The starting design is an antibody Fv against TsaE, a tRNA threonylcarbamoyladenosine biosynthesis protein from Bacillota. It sits across an acidic, largely helical patch and a neighbouring strand.

Target: MREYKTSSPEETERLGEQIASGLKGGEVLALFGGMGMGKTALTRGIARGLGIPEGVSSPTFALVHEYKGRVTLYHFDMYRVTSWDDLASTGFFDDLDSGAVLVVEWSENIENALPPEAVRIHLHRGETDGERVIAIEERTDENTGD

Starting design: VH: QVQLQESGPGLVKPSETLSLTCTVSGFSLSSYSLHWVRQAPGKGLEWLGVIYRQGLTYYNTPFTSRLTISVDTSKNQFSLKLSSVTAADTAVYYCARTGPGAIEHWGQGTLVTVSS VL: EIVLTQSPDFQSVTPKEKVTITCRASQSVMSRLHWYQQKPDQSPKLLIKHADTLESGIPSRFSGSGSGTDFTLTINSLEAEDAATYYCQQRFGGTYTFGQGTKLEIK

Predicted complex (target, then binder):
């Protein structure tokens, strides 16, 4: 578990860019945390680090947005997902095999559907109103997972 | 190397259950989505259904009441059962696995004829 | 339900010509559209994934373009071995749908 503290949306975006520098395609970044904890700011930073121009926003009612960068980014908002059929209708299961990077907001709602290799990222408020704590669970590739 | 091979009876009587097995090698069944697709003689490709890595199945709408897809990881096999068949179910049946982004690996196909 | 409509259904073509096949989706599938080639008595073969990404081992004369609802497969200099049936396929919303197919024959 690695923790990072940020004091502004801009710092959270820069952390997202740092995360993106290690992405090769095929990763699932599962975001956990309540409203306003910086999930979309982190996603904008990840997208910027993938070479995606401006315009990243939460998908909300659309459930998923697609962005083309050096790898494709699928940005999911699972807030309204309440069933396996809801989840399947987003294309989530199909995108897992696509070679794209998946960033999944509100992963709490689909935790049982996350692959074991998913990188789990927890965002919560720090000690001050502007501070956020971003905790990243690490996944190792030394195991014989296919 | 990735390989998929369909097997099962080539002839099935109307109203019976069509049962096919796909034997795989070169990959772990638990790591990929697995599909069945069929093609009636002289016709186009028709997707039947998928089993996702987590075990969730999703079937093409016309088949939801008749189709079962399952996996047996201990035998490196996944299977199709289609109940209550008619002559309209006569087709070449393909098993397939996703690669990055699409259905990339296909079996050779097996013809199943539904006839009395 | 998403319906994919290909055009044309059939085309007789001369070697070295440029061939264009279109696929129209009844609603947006973003870039989740793939192209397959099927020769007689063979399994389908993936050509293009995600609308425009050439699959490894596929000749560079094949290309794809489009997003949303309108997609194109192009063969820039047709060769005799390209005589086949071509299918577009989408994977949006947990379903997979194939177009009806486009058969190319060599004159």
């Amino acid at each position: 578990m690695r923790e990072y503290k940020t004091s502004s949306p801009e710092e959270t975006e820069r952390l997202g860019e740092q995360i993106a520098s290690g992405l090769k395609g095929g990763e699932v970044l599962a975001l956990f945390g309540g409203m306003g904890m910086g999930k979309t700011a982190l996603t904008r930073g990840i997208a910027r680090g993938l070479g995606i121009p401006e315009g990243v926003s939460s998908p909300t009612f659309a459930l998923v947005h697609e962005y083309k960068g050096r790898v494709t980014l699928y940005h999911f908002d699972m807030y309204r997902v309440t069933s396996w059929d809801d989840l399947a209708s987003t294309g989530f299961f199909d995108d897992l095999d696509s070679g794209a990077v998946l960033v999944v907001e509100w992963s709490e709602n689909i935790e049982n559907a996350l692959p074991p290799e998913a990188v789990r990222i927890h965002l919560h408020r720090g000690e001050t109103d502007g501070e956020r704590v971003i905790a990243i669970e690490e996944r190792t590739d030394e195991n014989t997972g296919d | 190397q990735v390989q998929l091979q369909e097997s099962g009876p080539g002839l099935v009587k109307p109203s019976e259950t069509l049962s096919l097995t796909c034997t795989v090698s070169g990959f772990s069944l638990s790591s990929y989505s697995l599909h069945w697709v069929r093609q009636a003689p002289g016709k186009g490709l028709e997707w039947l259904g998928v089993i996702y890595r987590q075990g969730l199945t999703y079937y093409n709408t016309p088949f939801t009441s008749r189709l079962t897809i399952s996996v047996d990881t201990s035998k490196n096999q996944f299977s199709l059962k289609l109940s209550s068949v008619t002559a309209a179910d006569t087709a070449v049946y393909y098993c397939a696995r996703t690669g990055p982004g699409a259905i990339e690996h296909w079996g050779q196909g097996t013809l199943v004829t539904v006839s009395s | 339900e998403i319906v994919l409509t290909q055009s044309p259904d059939f085309q007789s073509v001369t070697p070295k010509e440029k061939v264009t096949i279109t696929c129209r989706a009844s609603q947006s599938v973003m870039s989740r559209l793939h192209w397959y080639q099927q020769k007689p008595d063979q399994s389908p073969k993936l050509l293009i994934k995600h609308a425009d990404t050439l699959e490894s081992g596929i000749p560079s004369r094949f290309s794809g373009s489009g997003s949303g609802t309108d997609f194109t497969l192009t063969i820039n200099s047709l060769e005799a071995e390209d005589a086949a049936t071509y299918y577009c396929q989408q994977r949006f919303g947990g379903t997979y749908t194939f177009g009806q197919g486009t058969k190319l024959e060599i004159k």

Every structure and outcome here is a computed prediction, untested by experiment. Numbering is sequential along each chain; binder residues are marked heavy-chain or light-chain.

Heavy-chain Y52, Q54 and L56 gather around target F93, while heavy-chain S33, T98 and G101 hydrogen-bond to target D97. Light-chain R32 and R91 pair with target D95, and light-chain M30 and S31 meet target E66 on the strand. This is our first baseline.

## Light-chain R91T

In CDR-L3, this arginine lies against target D94 and salt-bridges to D95. Is R91T expected to enhance or reduce affinity?

Prediction: Expected to reduce it. The variant has no reliably modelled pose. Threonine may suit this acidic spot less well, but there are no contacts to show why.

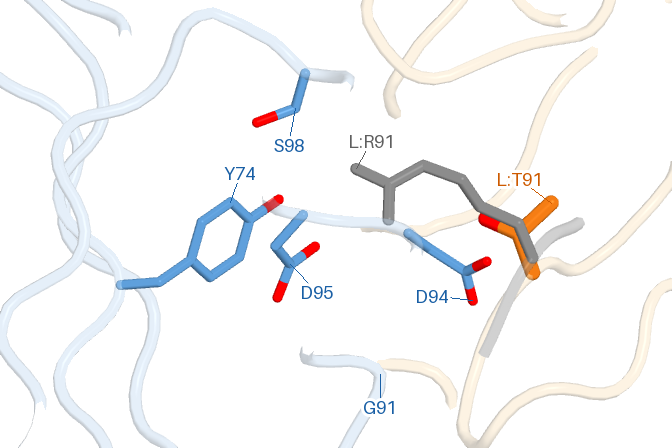
Light-chain R91T, with the old side chain gray, the new one orange, and target residues including D94 and D95 blue. Only one of the repeated predictions is pictured each time, with dashes for its possible hydrogen bonds; the text counts only contacts that most of the models share.

## Light-chain G93D

This CDR-L3 glycine only grazes target A88, S89 and G91. Compared with the baseline, does G93D improve binding?

Prediction: No, computed binding declines. The pose is uncertain, though another negative charge is plausibly unwelcome on so acidic a surface.

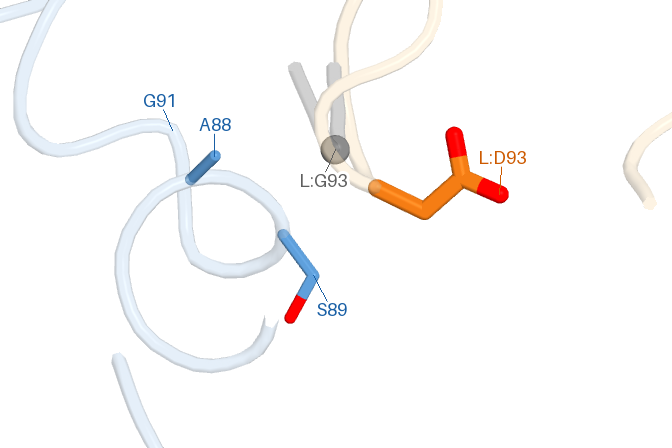
Light-chain G93D beside target A88, S89 and G91.

## Heavy-chain G101E

Here a CDR-H3 glycine hydrogen-bonds, backbone to backbone, with target D97 and S98. What does G101E do to complex formation?

Prediction: Complex formation is predicted to be disfavoured. No dependable arrangement emerges. A long side chain may obstruct the close backbone approach, and glutamate could also repel target D97.

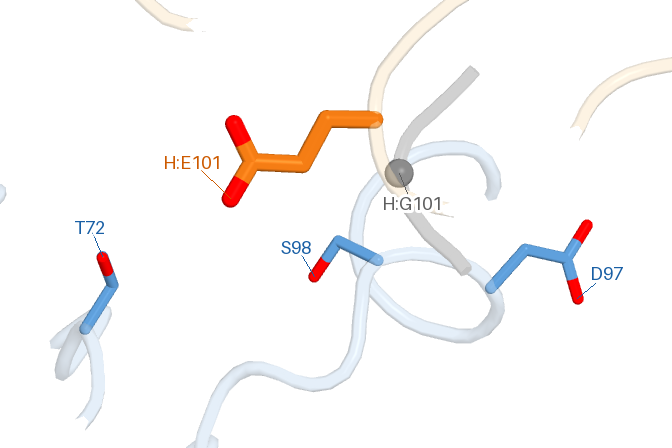
Heavy-chain G101E with target T72, D97 and S98.

## Light-chain S31G

This CDR-L1 serine hydrogen-bonds to target E66 through its backbone and its hydroxyl. True or false: S31G costs some binding.

Prediction: True, modelled binding weakens. Where the variant sits is unclear, but the missing hydroxyl is a likely cause.

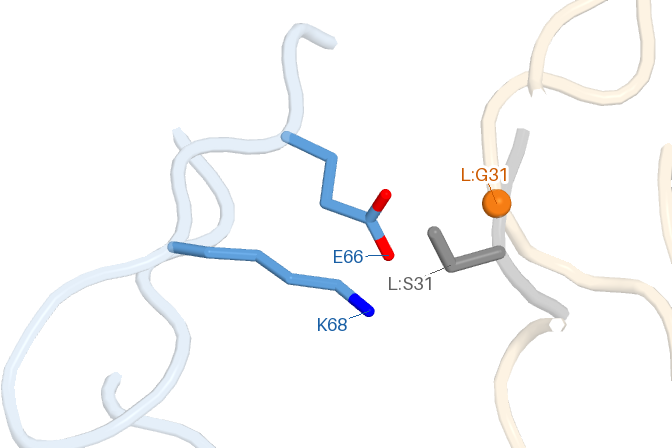
Light-chain S31G near target E66 and K68.

## Light-chain G93Y

Return to the glycine that skims target A88, S89 and G91. With G93Y, is binding increased, decreased or unchanged?

Prediction: Decreased, as computed. The complex cannot be placed with confidence; perhaps an aromatic ring needs more room than this turn offers.

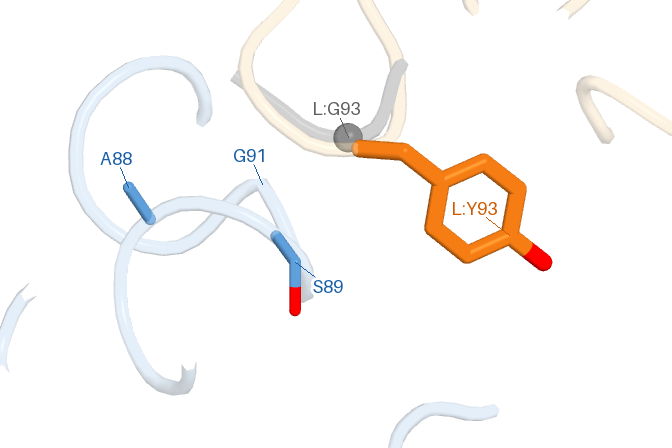
Light-chain G93Y with target A88, S89 and G91.

## Heavy-chain S31D/Q54G

Heavy-chain S31, in CDR-H1, scarcely reaches target D97. Heavy-chain Q54, in CDR-H2, rests on target F93 and hydrogen-bonds to the A113 backbone. Should S31D/Q54G enhance or reduce affinity?

Prediction: A reduction is expected. No trustworthy pose results. Either the added charge or the lost glutamine contacts could be responsible.

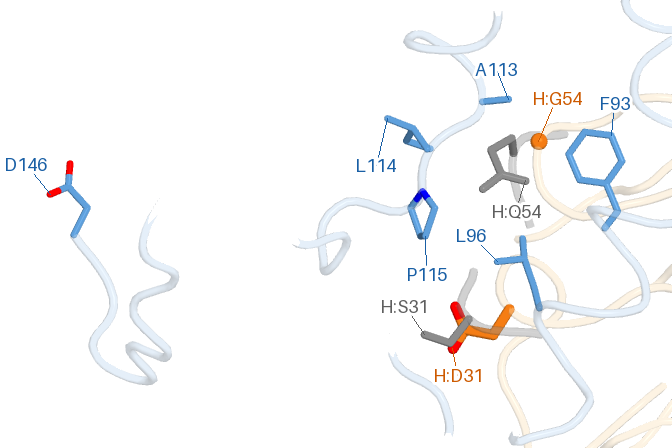
Heavy-chain S31D/Q54G with target residues including F93, L96 and A113.

## Light-chain G93N/G94F

Light-chain G93 brushes the target, while its neighbour G94 hydrogen-bonds, backbone to backbone, with target A88. How does G93N/G94F affect complex formation?

Prediction: It is predicted to be disfavoured. The new contacts are unresolved. Replacing both glycines may distort the loop, but neither swap can be blamed alone.

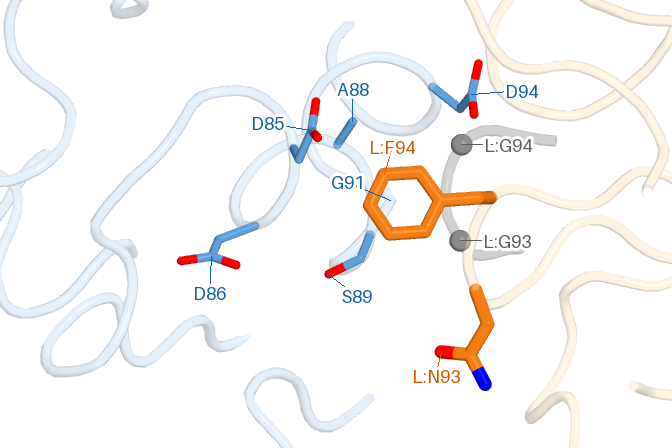
Light-chain G93N/G94F with target residues including D85, A88 and S89.

## Heavy-chain S31T/T98L

Heavy-chain S31 lies at the fringe of target D97, whereas heavy-chain T98, in CDR-H3, presses against that aspartate and hydrogen-bonds to it. True or false: S31T/T98L gives up some binding.

Prediction: True, a loss is predicted. The pose is doubtful. Leucine cannot hydrogen-bond as threonine does, which may matter, although the swaps are not tested separately.

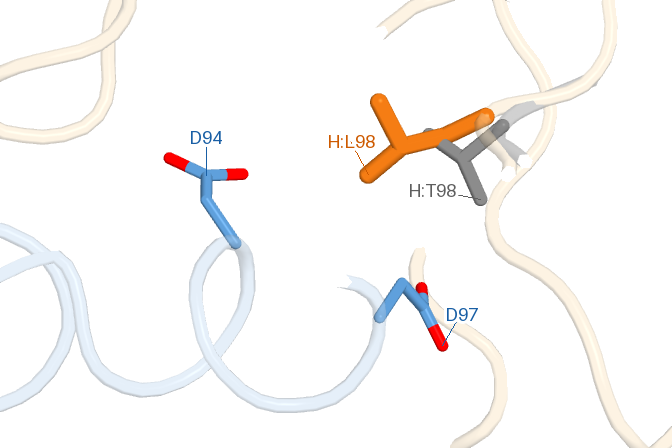
Heavy-chain T98L beside target D94 and D97.

## Heavy-chain P100G

This CDR-H3 proline makes only glancing contact with target D97, S98 and G99. Would you class binding after P100G as increased, decreased or unchanged?

Prediction: Greatly increased in the model. Glycine still only brushes target D97 and S98, and heavy-chain S33 loses its hydrogen bonds to D97, so the contacts do not explain the gain. Removing the rigid ring may let the loop settle more comfortably. This variant becomes the baseline.

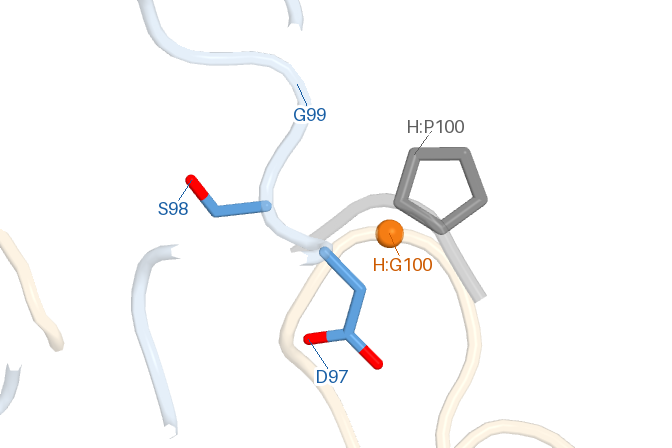
Heavy-chain P100G beside target D97, S98 and G99.

## Light-chain S31N

The serine holds target E66 with both backbone and side chain. Does S31N bind better than the new baseline?

Prediction: No, predicted binding falls. Asparagine touches and hydrogen-bonds to target E66, but the backbone bond disappears. Elsewhere, CDR-L3 gains contacts while the heavy chain loses some. Serine's small hydroxyl side chain probably fits this spot more exactly.

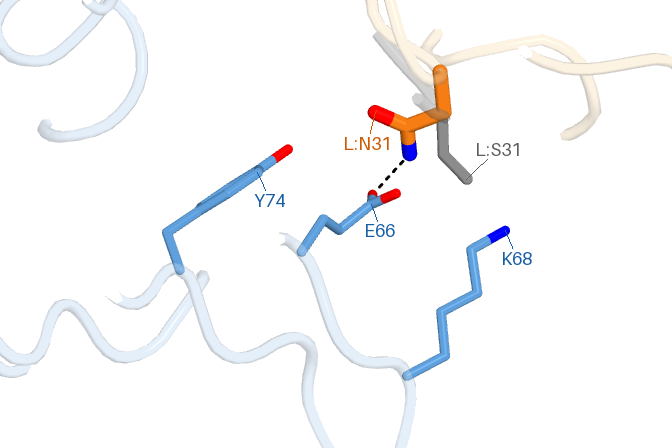
Light-chain S31N with target E66, K68 and Y74.

## Heavy-chain S33L

This CDR-H1 serine now hardly meets target D97. What do you predict S33L does to complex formation?

Prediction: Formation is expected to be disfavoured. Leucine leans on target D94, and heavy-chain Q54 gains contact with target W84. The likely cost is covering a carboxylate with a side chain that offers no hydrogen bond.

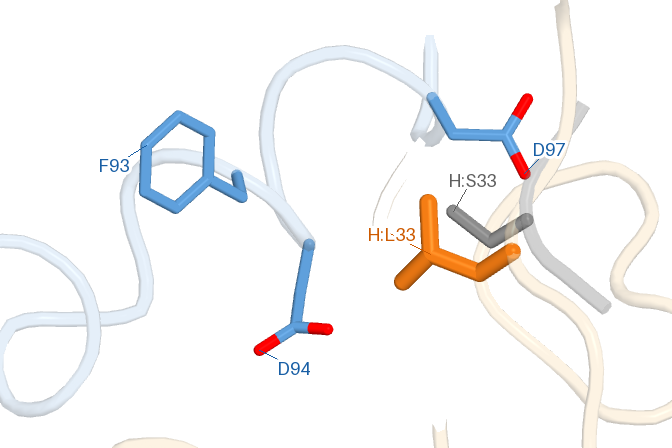
Heavy-chain S33L with target F93, D94 and D97.

## Heavy-chain S33N

Take the same serine, with its faint contact to target D97. True or false: S33N sacrifices binding.

Prediction: False; it gains predicted binding. Asparagine hydrogen-bonds to the backbone of target F93, suggesting that a slightly longer polar group suits this position. Heavy-chain G100 now hydrogen-bonds to target D97, heavy-chain Y52 trades target D94 for A88, and heavy-chain Y58 loses a hydrogen bond to target D85. The swap joins the baseline.

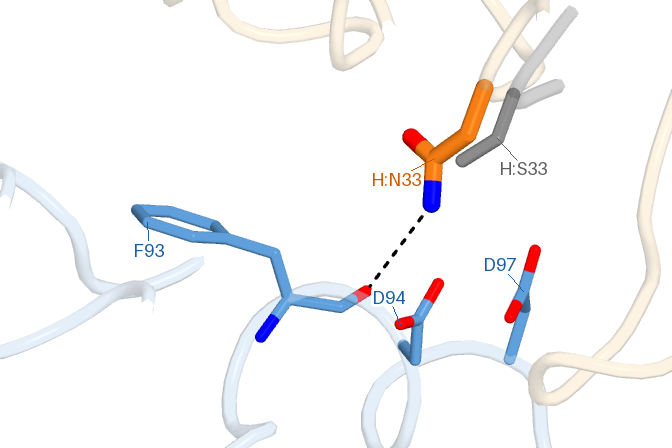
Heavy-chain S33N with target F93, D94 and D97.

## Light-chain M30F/G93N

Light-chain M30, in CDR-L1, rests against target E66, and light-chain G93 just reaches target S89. Is binding increased, decreased or unchanged by M30F/G93N?

Prediction: Increased, by computation. Phenylalanine spreads across target V64, H65 and E66, and light-chain R32 gains packing against target Y74. Asparagine only skims target A88 and S89. The ring's broader coverage is a plausible reason, but neither swap is isolated. Both are carried forward.

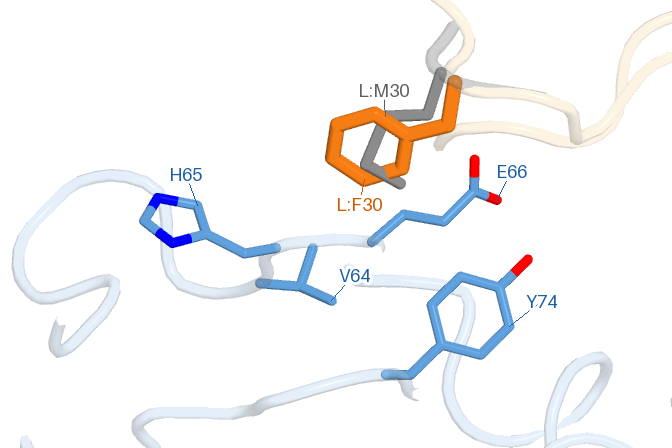
Light-chain M30F with target V64, H65, E66 and Y74.

## Light-chain R91N

The arginine now hydrogen-bonds to target Y74, besides touching D94 and pairing with D95. Is R91N expected to be affinity-enhancing or affinity-reducing?

Prediction: Expected to be neither. Asparagine hydrogen-bonds to target D94, which may roughly offset the lost contacts. The salt bridge therefore looks dispensable in this setting. The baseline keeps arginine.

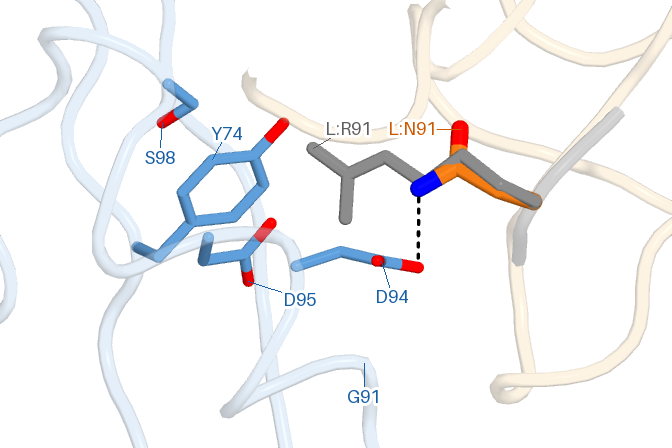
Light-chain R91N with target residues including Y74, D94 and D95.

## Heavy-chain G101K/light-chain R91V

Heavy-chain G101 now only grazes target D94, while light-chain R91 engages target Y74, D94 and D95. Does G101K/R91V improve on the baseline?

Prediction: No, modelled binding declines sharply. Lysine salt-bridges to target D95 and lies against D94 and S98, and valine also touches D94. Light-chain N93 gains a backbone bond to target S89, but heavy-chain N33, heavy-chain G100 and light-chain R32 all lose hydrogen bonding. Lysine may crowd the interface, or valine may be a poor partner for the acids, or both.

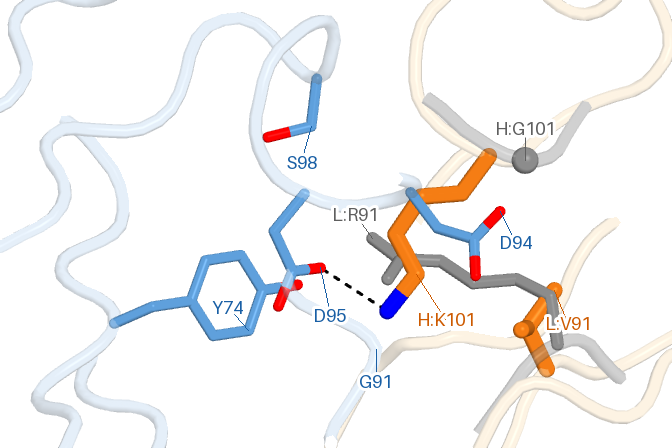
Heavy-chain G101K/light-chain R91V with target residues including D94, D95 and S98.

## Heavy-chain Y52T/light-chain D52N

Heavy-chain Y52, in CDR-H2, covers target A88 and F93. Light-chain D52, in CDR-L2, has no lasting target contact in this baseline. What happens to complex formation with Y52T/D52N?

Prediction: It is predicted to be strongly disfavoured. Threonine keeps target F93 but loses A88, and asparagine finds no steady partner. Hydrogen bonds from heavy-chain G100 to target D97 and light-chain R91 to target Y74 vanish, though light-chain N93 gains one to target S89. The tyrosine ring may brace the wider interface, but the other swap could contribute.

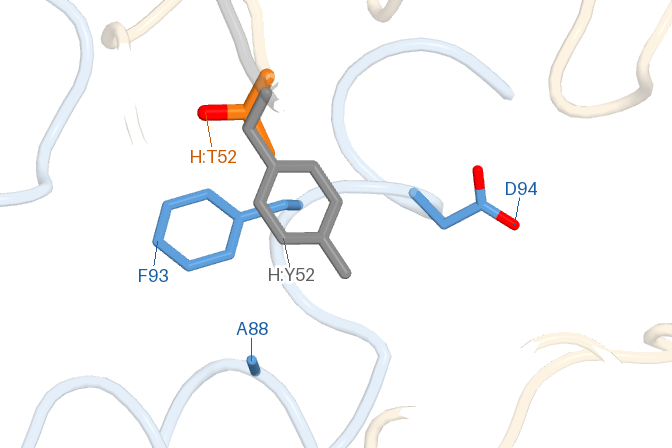
Heavy-chain Y52T with target A88, F93 and D94.

## What the target wants

The best design combines heavy-chain S33N/P100G with light-chain M30F/G93N. Its interface is confidently modelled, and its predicted binding is far better than at the start.

Final design: VH: QVQLQESGPGLVKPSETLSLTCTVSGFSLSSYNLHWVRQAPGKGLEWLGVIYRQGLTYYNTPFTSRLTISVDTSKNQFSLKLSSVTAADTAVYYCARTGGGAIEHWGQGTLVTVSS VL: EIVLTQSPDFQSVTPKEKVTITCRASQSVFSRLHWYQQKPDQSPKLLIKHADTLESGIPSRFSGSGSGTDFTLTINSLEAEDAATYYCQQRFNGTYTFGQGTKLEIK

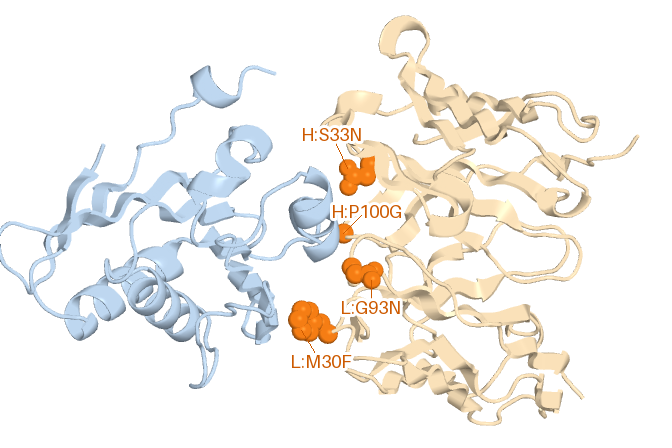
The final complex, with the target pale blue, the binder pale orange and the changed side chains as orange spheres.

Around target D94, D95 and D97, the predictions favour well-placed hydrogen bonds over simply adding charge. Glycine at heavy-chain 100 brings a large predicted gain, and its backbone ultimately meets target D97. Light-chain R32 pairs with target D95, light-chain Y96 bonds to target D94, and light-chain 91 accepts arginine or asparagine.

Around target W84, A88 and F93, the favoured design keeps the aromatic and hydrophobic cover of heavy-chain Y52, L56 and Y58, with asparagine at heavy-chain 33 reaching the target backbone. Along the strand, it has an aromatic ring at light-chain 30 and serine at light-chain 31.

The predictions argue against acidic side chains at heavy-chain 101 or light-chain 93, tyrosine at light-chain 93, leucine at heavy-chain 33 and threonine at light-chain 91. Paired swaps suggest, less firmly, keeping heavy-chain Y52, Q54 and T98 and light-chain G94.